Designing a nanobody against Protein ninG

The target is Protein ninG, or possibly one domain of it: MKKALSKKLDKLWSDKVKEYGMCEYCHKTKNLNAHHFYSRSIRSVRWDIDNGFCLCVGCHVFSSSFSAHKTPAEFVEWAVEKRGIRWYKTVKERKNTVVKLTDDDYEEIALKLKQTTFDF

The starting nanobody, numbered sequentially rather than by an antibody scheme: QVQLVESGGGLVQPGGSLRLSCVASGFTVSDSDMNWFRQAPGKEREFVAGVYFNTGSPYYADSVKGRFTVSRDDAKNTVYLQMNSLKPEDTGVYYCKRSRYGPGLSLWGQGTQVTVSS

In silico complex, binder last:
Amino acid sequence: MKKALSKKLDKLWSDKVKEYGMCEYCHKTKNLNAHHFYSRSIRSVRWDIDNGFCLCVGCHVFSSSFSAHKTPAEFVEWAVEKRGIRWYKTVKERKNTVVKLTDDDYEEIALKLKQTTFDF
Amino acid sequence: QVQLVESGGGLVQPGGSLRLSCVASGFTVSDSDMNWFRQAPGKEREFVAGVYFNTGSPYYADSVKGRFTVSRDDAKNTVYLQMNSLKPEDTGVYYCKRSRYGPGLSLWGQGTQVTVSS
């Protein structure tokens, strides 16, 4: 039904988050993933760029010393320190908002995610 | 009109110092993470140093820790990279980059050449 639209938005969102250009924790520039701070199953924030972190695969999944998956408490502490409490409260409020997305909403999200970086 | 302009590069002997400037126009430098990258001939751009917008805290690649200092002057809307104890390995084009999570523009400057040679 909307499975193809969701996959398209997932790619647009991931590409936009990765424009950060490096791992936000360790600053490596290769093997970058876009990580959802709040679960991708939460539709109110699934395609929200403020809910995304650009992380290398190690800091996303594999590192036992620091990663979103293996050290989630330390990750959250770091994320709040990096982005600030105002960012955290904003994304948390959006995450708790119940949404029913229409086809027009999907198109609007796609347009926002396609906004080009100013680049010359 | 959003723009980053680097300056301060040049030729310097090993052990010398240079100070790079990155002047921002069309946005306030404190609203984004500001970063320095460099690119040697035949190599990919690599991260050097940066400043987190929210805290103003600096962060560095291991290869430059203790030798380079990044700073931000909000009054001049400028980011600096103080490079001390320069080595031939530091040779390259140095780029200033605006990195922003959320709605906003990711932006590169045009670069300034740094050459460390006898």

Nothing here is measured in the lab; every structure and every effect is a computed prediction.

Step 1. We change tyrosine 101 to aspartate in the binder's CDR3, where the ring rests against target Arg83 and Trp87. Predicted affinity is compromised, and the starting design remains the running best. The variant has no dependable pose. A short carboxylate probably cannot replace a broad aromatic surface, even with an arginine nearby.

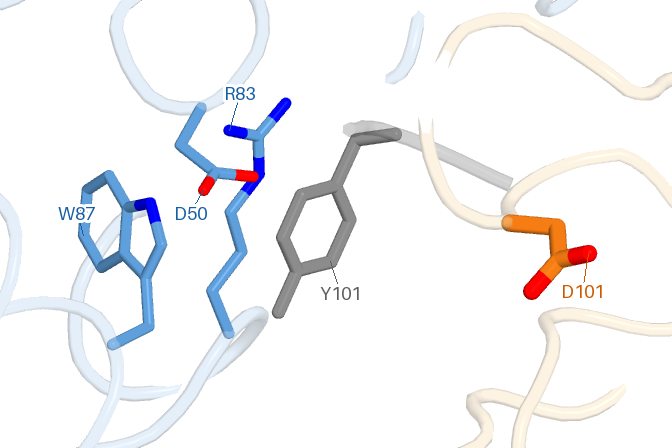
Tyrosine 101 to aspartate near target Asp50, Arg83 and Trp87, with the old side chain gray, the new one orange and target residues blue. Throughout, dashed lines are the polar contacts of just the one model drawn; some don't hold up in repeat predictions, and the text doesn't count them.

Step 2. Two CDR3 substitutions come together: tyrosine 101 to threonine, at the same Arg83 and Trp87 patch, and leucine 105 to histidine, where leucine lies against target Phe118. With these changes the modelled interaction is undermined, and neither is kept. The binder cannot be placed reliably. Losing the ring is a plausible cause, but this pair cannot separate the effects.

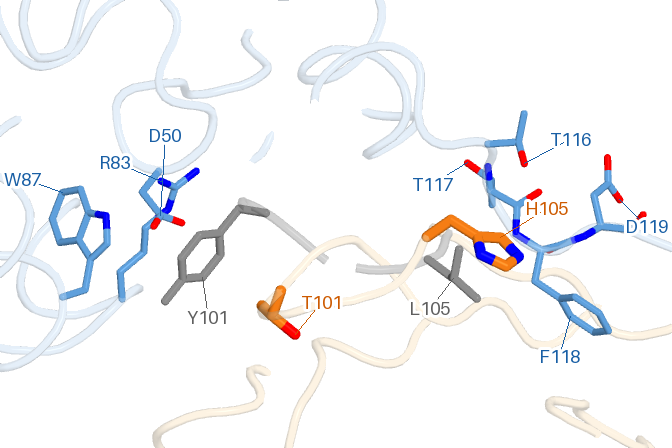
Tyrosine 101 to threonine and leucine 105 to histidine, with target Arg83, Trp87 and Phe118.

Step 3. Tyrosine 101 to threonine is now paired with serine 57 to valine, at a CDR2 position with no lasting target contact. This variant is dropped, as it is predicted to bind worse. Its pose is also uncertain. Every variant so far lacks Tyr101, which points to that residue as the common cause.

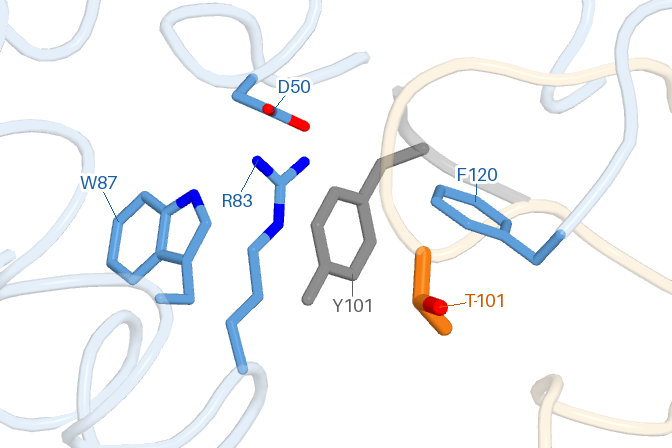
Tyrosine 101 to threonine, with target Asp50, Arg83, Trp87 and Phe120.

Step 4. In CDR3 we change serine 99 to glycine and glycine 102 to histidine. Ser99 sits against target Tyr20 and hydrogen-bonds to its backbone, while Gly102 grazes target Ile49 and Asp50. Computed affinity falls, so the running best stands. No clear pose emerges. Removing the hydroxyl or crowding the loop with histidine could each be responsible.

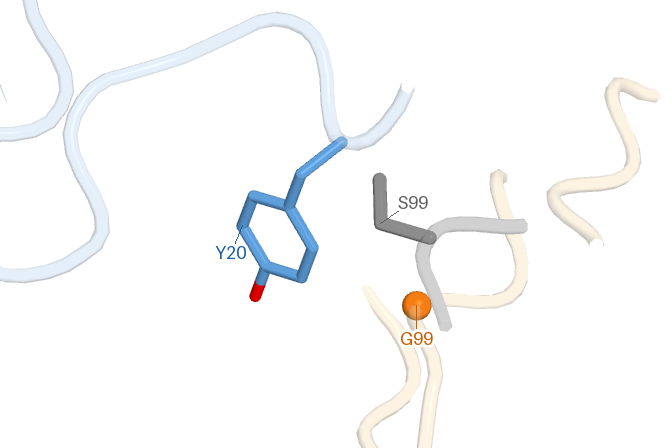
Serine 99 to glycine beside target Tyr20.

Step 5. We try leucine 105 to histidine alone, replacing the side chain that meets target Phe118. The predicted interaction is essentially undisturbed, and leucine stays. Histidine keeps Phe118 and adds target Thr116, but other contacts lapse, including binder Leu107 with Phe118 and binder Phe47 with target Met22. Gains and losses seem to cancel, which suggests that threonine was the problem in step 2.

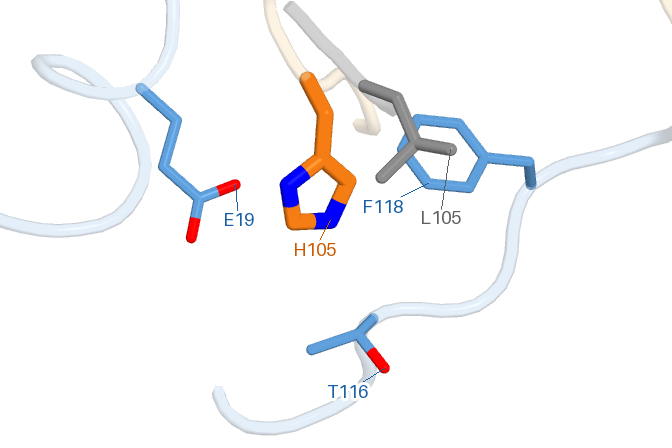
Leucine 105 to histidine, with target Glu19, Thr116 and Phe118.

Step 6. We change serine 99 to isoleucine, removing the hydroxyl that bonds to the backbone of target Tyr20. The variant is expected to bind worse and is discarded. It yields no trustworthy pose. Since this substitution stands alone, we can infer that the site suits a small polar residue better than a branched hydrocarbon.

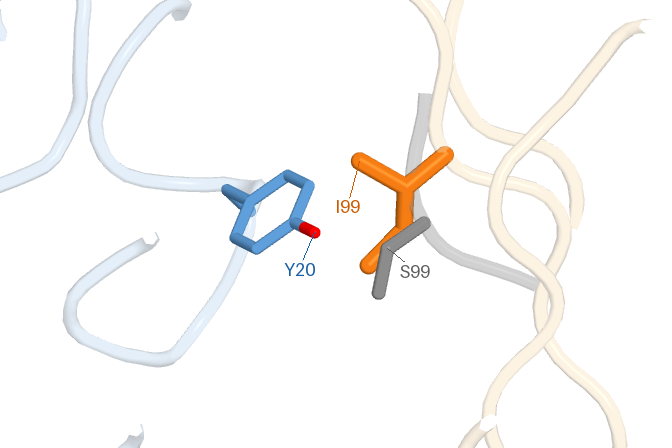
Serine 99 to isoleucine beside target Tyr20.

Step 7. Serine 57 to valine is combined with leucine 105 to histidine; the serine has no regular partner, and the leucine touches target Phe118. Predicted affinity improves, and this becomes the running best. The pose shifts: Val57 meets target Glu81, and His105 meets Glu19 and Phe118. Binder Tyr52 gains a hydrogen bond to target Trp78, and Thr55 gains one to the Glu81 backbone. Histidine alone was neutral, so valine probably drives the gain, alone or together with it, perhaps by covering the nonpolar stem of Glu81.

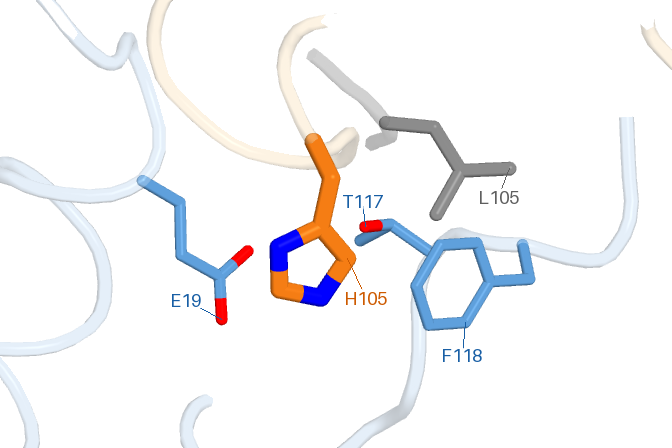
Leucine 105 to histidine, with target Glu19, Thr117 and Phe118.

Step 8. We change threonine 55 to isoleucine in CDR2 and serine 99 to phenylalanine. Thr55 hydrogen-bonds to the backbone of target Glu81 and Lys82, and Ser99 to that of Tyr20. The modelled interaction is severely undermined, and both are rejected. No pose is credible. Each substitution trades a bonding hydroxyl for hydrophobic bulk, a likely liability, though we cannot divide the damage between them.

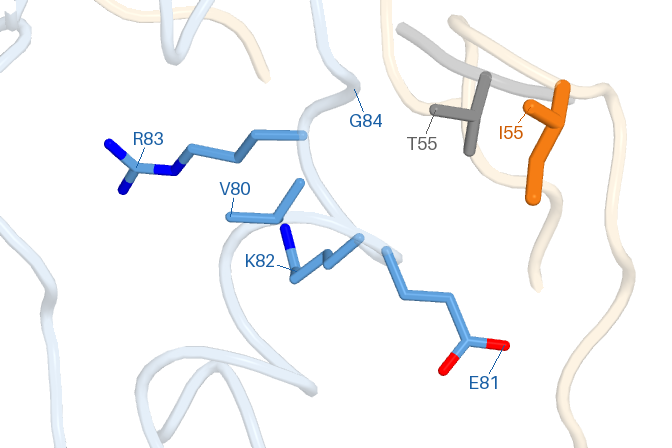
Threonine 55 to isoleucine beside the target stretch from Val80 to Gly84.

Step 9. In CDR1 we change serine 32 to tyrosine, where the serine makes no consistent target contact. This variant is a keeper, predicted to bind better, and becomes the running best. The ring only brushes target Phe120, while binder His105 and Ser106 lose contacts with target Glu19. Reaching toward the target's C-terminal tail may help, but the contacts do not really explain the gain.

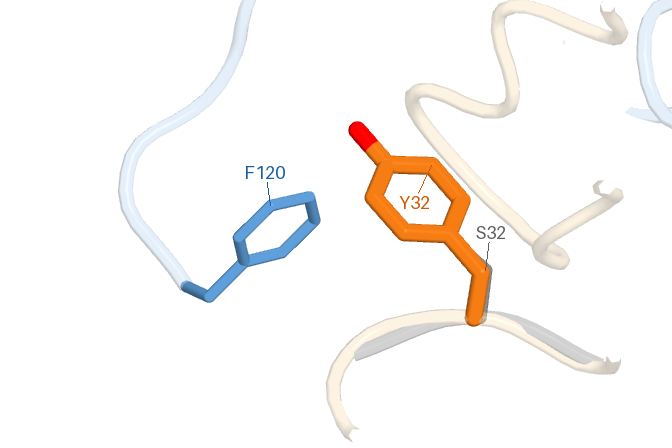
Serine 32 to tyrosine near target Phe120.

Step 10. We change proline 58 to threonine in CDR2 and proline 103 to lysine in CDR3. Pro58 has no stable target contact, whereas Pro103 lies on target Thr117 and Phe120. Computed affinity rises, and both substitutions enter the running best. Thr58 stays clear of the target, and Lys103 keeps Thr117. Binder Tyr101 gains contact with target Ile49 and a hydrogen bond to Asp50. Removing prolines may let the loops settle better, but neither change is isolated.

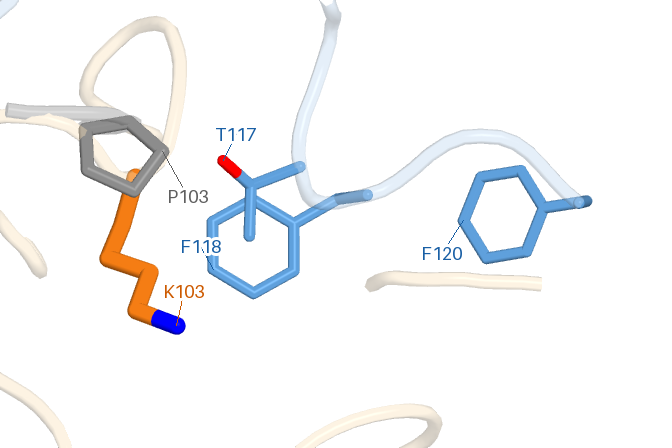
Proline 103 to lysine, with target Thr117, Phe118 and Phe120.

Step 11. In CDR3 we change arginine 98 to tyrosine and histidine 105 to lysine. Arg98 skims target Phe118, and His105 now rests on target Glu19. The predicted interaction is about as strong as before, so the running best is unchanged. Both new residues keep those partners, with no salt bridge appearing for the lysine. Binder Lys97 and Ser99 lose their hydrogen bonds to the target backbone. The substitutions may each be neutral or may offset one another.

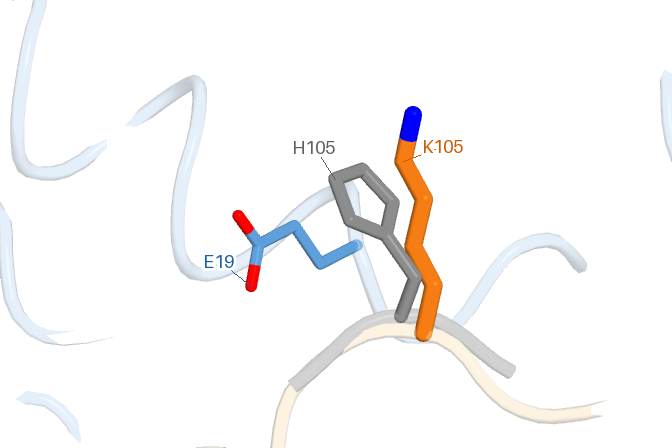
Histidine 105 to lysine beside target Glu19.

Step 12. We change valine 57 to lysine, where valine leans on target Glu81. The lysine variant is predicted to bind worse and is dropped. It does form a salt bridge with Glu81. An exposed ion pair must pay for shedding water and restraining a flexible chain, so it may be worth less than valine's compact fit.

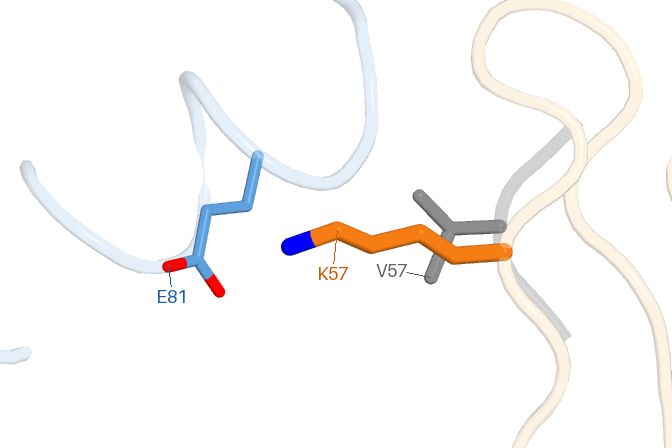
Valine 57 to lysine beside target Glu81.

Step 13. In CDR3 we change lysine 97 to phenylalanine and arginine 98 to tyrosine. Lys97 hydrogen-bonds to the backbone of target Gly21 and touches Met22, while Arg98 has only a glancing contact with Phe118. Predicted affinity improves, giving a new running best. Phe97 lies against Met22, Tyr98 grazes target Phe120, and binder His105 moves from Glu19 onto Tyr20 and Gly21. An aromatic ring plausibly suits methionine better than a charged chain does, although this step cannot assign the credit.

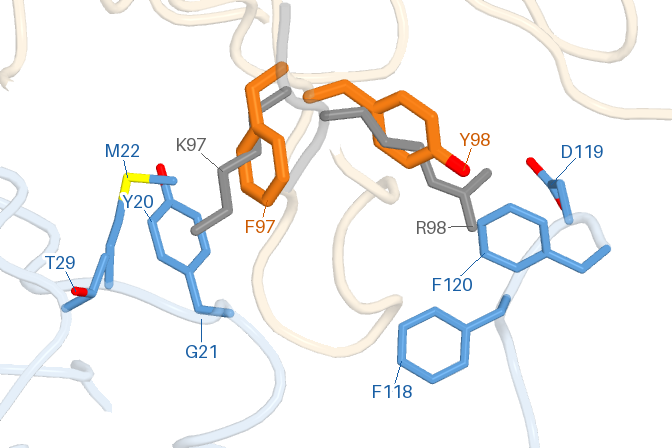
Lysine 97 to phenylalanine and arginine 98 to tyrosine, with target Tyr20, Gly21, Met22, Phe118 and Phe120.

Step 14. We change histidine 105 to phenylalanine and leucine 107 to methionine, both in CDR3. His105 covers target Tyr20 and Gly21, while Leu107 no longer has a steady partner. With this pair the computed interaction weakens, and neither is retained. Phe105 sits against target Phe118 instead, and Met107 makes no lasting contact. Leaving Tyr20 and Gly21 may be the cost, though methionine could contribute.

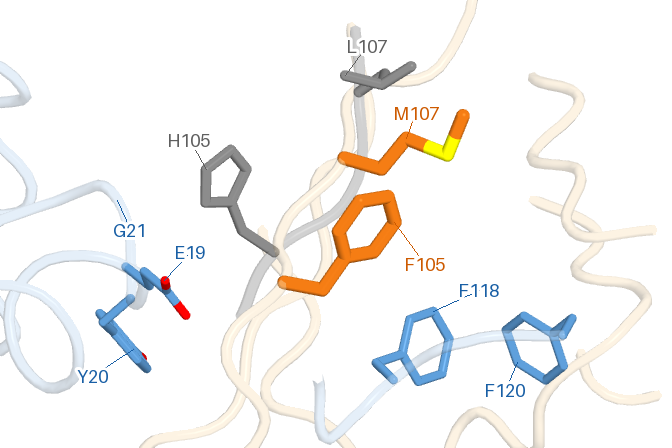
Histidine 105 to phenylalanine and leucine 107 to methionine, with target Tyr20, Gly21 and Phe118.

Step 15. We reverse one substitution, changing tyrosine 98 to arginine where the ring lightly touches target Phe120. This variant is expected to bind worse, so tyrosine stays. Arginine finds no regular partner, binder Lys103 loses its packing on target Thr117, and His105 returns from Tyr20 and Gly21 to Glu19. Tyr98 therefore helps alongside Phe97, probably by shaping CDR3. Its lack of net benefit in step 11 suggests that the effect depends on neighbouring residues.

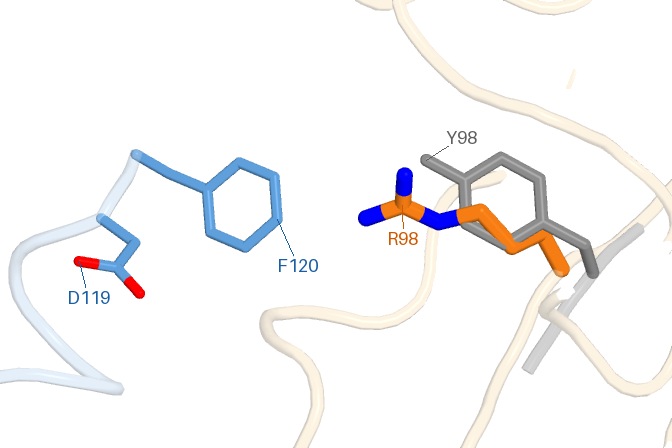
Tyrosine 98 to arginine near target Asp119 and Phe120.

Step 16. In CDR2 we change tyrosine 52 to tryptophan and threonine 55 to aspartate. Tyr52 hydrogen-bonds to target Trp78 and lies against Lys82, while Thr55 bonds to the Glu81 backbone. Modelled affinity is compromised, and the running best stands. Trp52 touches Glu81 and Lys82 without the Trp78 bond, and Asp55 disengages. Binder Asn54 and Val57 also lose contacts. The two hydroxyls probably help seat this loop, although their separate roles are untested.

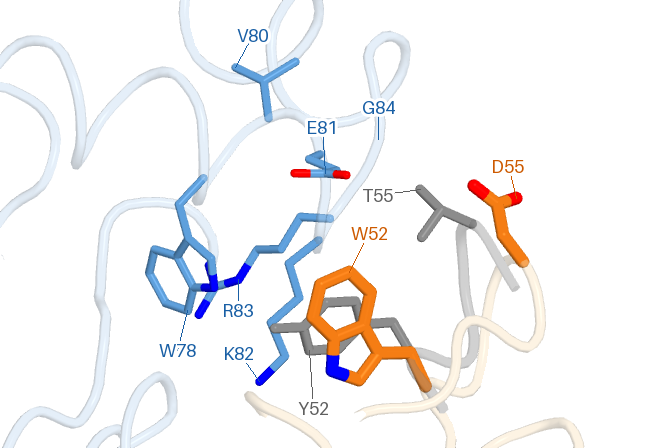
Tyrosine 52 to tryptophan and threonine 55 to aspartate, with target Trp78, Glu81, Lys82 and Arg83.

Step 17. We change lysine 103 to proline and histidine 105 to proline. Lys103 rests on target Thr117 and bonds to it through its own backbone, while His105 contacts Tyr20 and Gly21. The predicted interaction is undermined, and both prolines are set aside. Pro103 only skims target Lys16 and Thr117, Pro105 moves to Thr117, and binder Tyr101 loses its bond to target Asp50. Proline restricts the backbone and lacks an amide hydrogen, so either could disturb the loop.

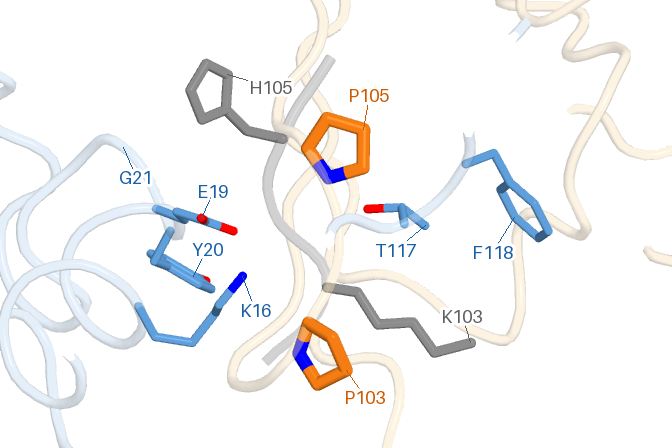
Lysine 103 to proline and histidine 105 to proline, with target Lys16, Tyr20, Gly21 and Thr117.

Step 18. We change serine 99 to lysine and tyrosine 101 to arginine. Ser99 holds the backbone of target Tyr20, while Tyr101 hydrogen-bonds to Asp50 and lies against it and Arg83. The variant is predicted to bind worse and is dropped. Lys99 touches Tyr20 and Met22 without the hydrogen bond, and binder His105 leaves Tyr20 and Gly21. Arg101 forms a salt bridge with Asp50 but sits close to the positive Arg83. Repulsion there and excess bulk at position 99 are both plausible costs.

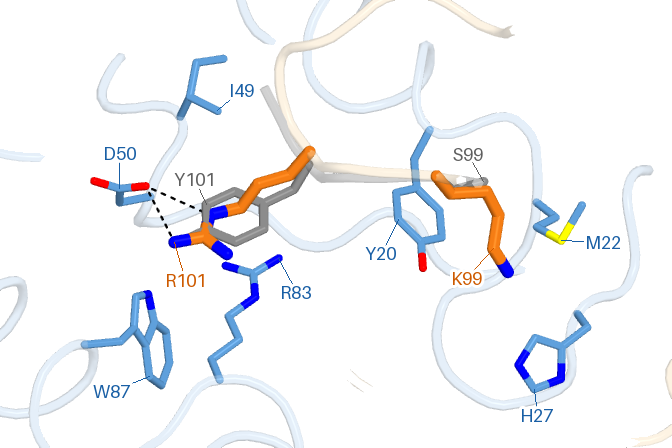
Serine 99 to lysine and tyrosine 101 to arginine, with target Tyr20, Met22, Asp50 and Arg83.

The best design overall comes from step 13. It carries Tyr32, Val57, Thr58, Phe97, Tyr98, Lys103 and His105, has a confidently modelled interface, and is predicted to bind far better than the start.

Its sequence is: QVQLVESGGGLVQPGGSLRLSCVASGFTVSDYDMNWFRQAPGKEREFVAGVYFNTGVTYYADSVKGRFTVSRDDAKNTVYLQMNSLKPEDTGVYYCFYSRYGKGHSLWGQGTQVTVSS

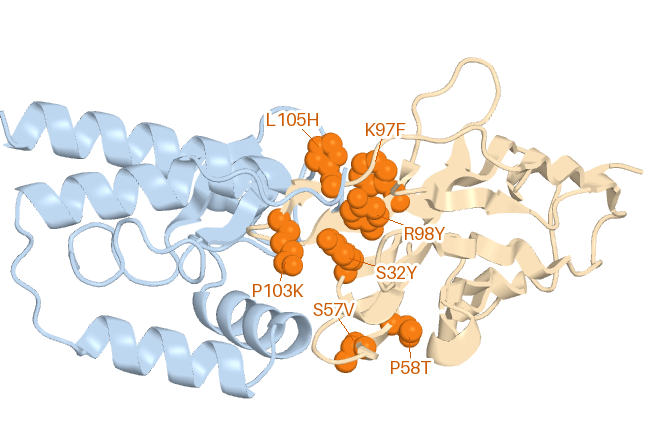
The final complex, with the target pale blue, the binder pale orange and side chains that differ from the start as orange spheres.

What does this target want from a binder? Around target Tyr20, Gly21 and Met22, the predictions favor a small polar serine at binder position 99, with Phe97 and His105 packed nearby. Between target Asp50 and Arg83 they favor Tyr101, which supplies a ring and a hydrogen bond without a charge. Along target Trp78 to Arg83, they favor the hydroxyls of Tyr52 and Thr55 and a compact, nonpolar Val57. Near the target's tail, they favor Tyr32, which bonds to Asp119 in the final model, and Tyr98, which seems to act indirectly, while the backbone of binder Gly102 and Lys103 bonds to Thr117.

Several binder contacts persist but were never varied. Asp33 pairs with target Lys82 and bonds to Tyr20, Asn54 meets Arg83, and Glu44 pairs with Lys30. Phe37, Phe47 and Tyr59 cover the Met22 and His27 patch.

The predictions argue against bulk at position 99, against giving up Tyr101, and against adding a charge simply because a salt bridge is available. With less certainty, since these substitutions came in pairs, they also discourage replacing the CDR2 hydroxyls and placing prolines at 103 and 105.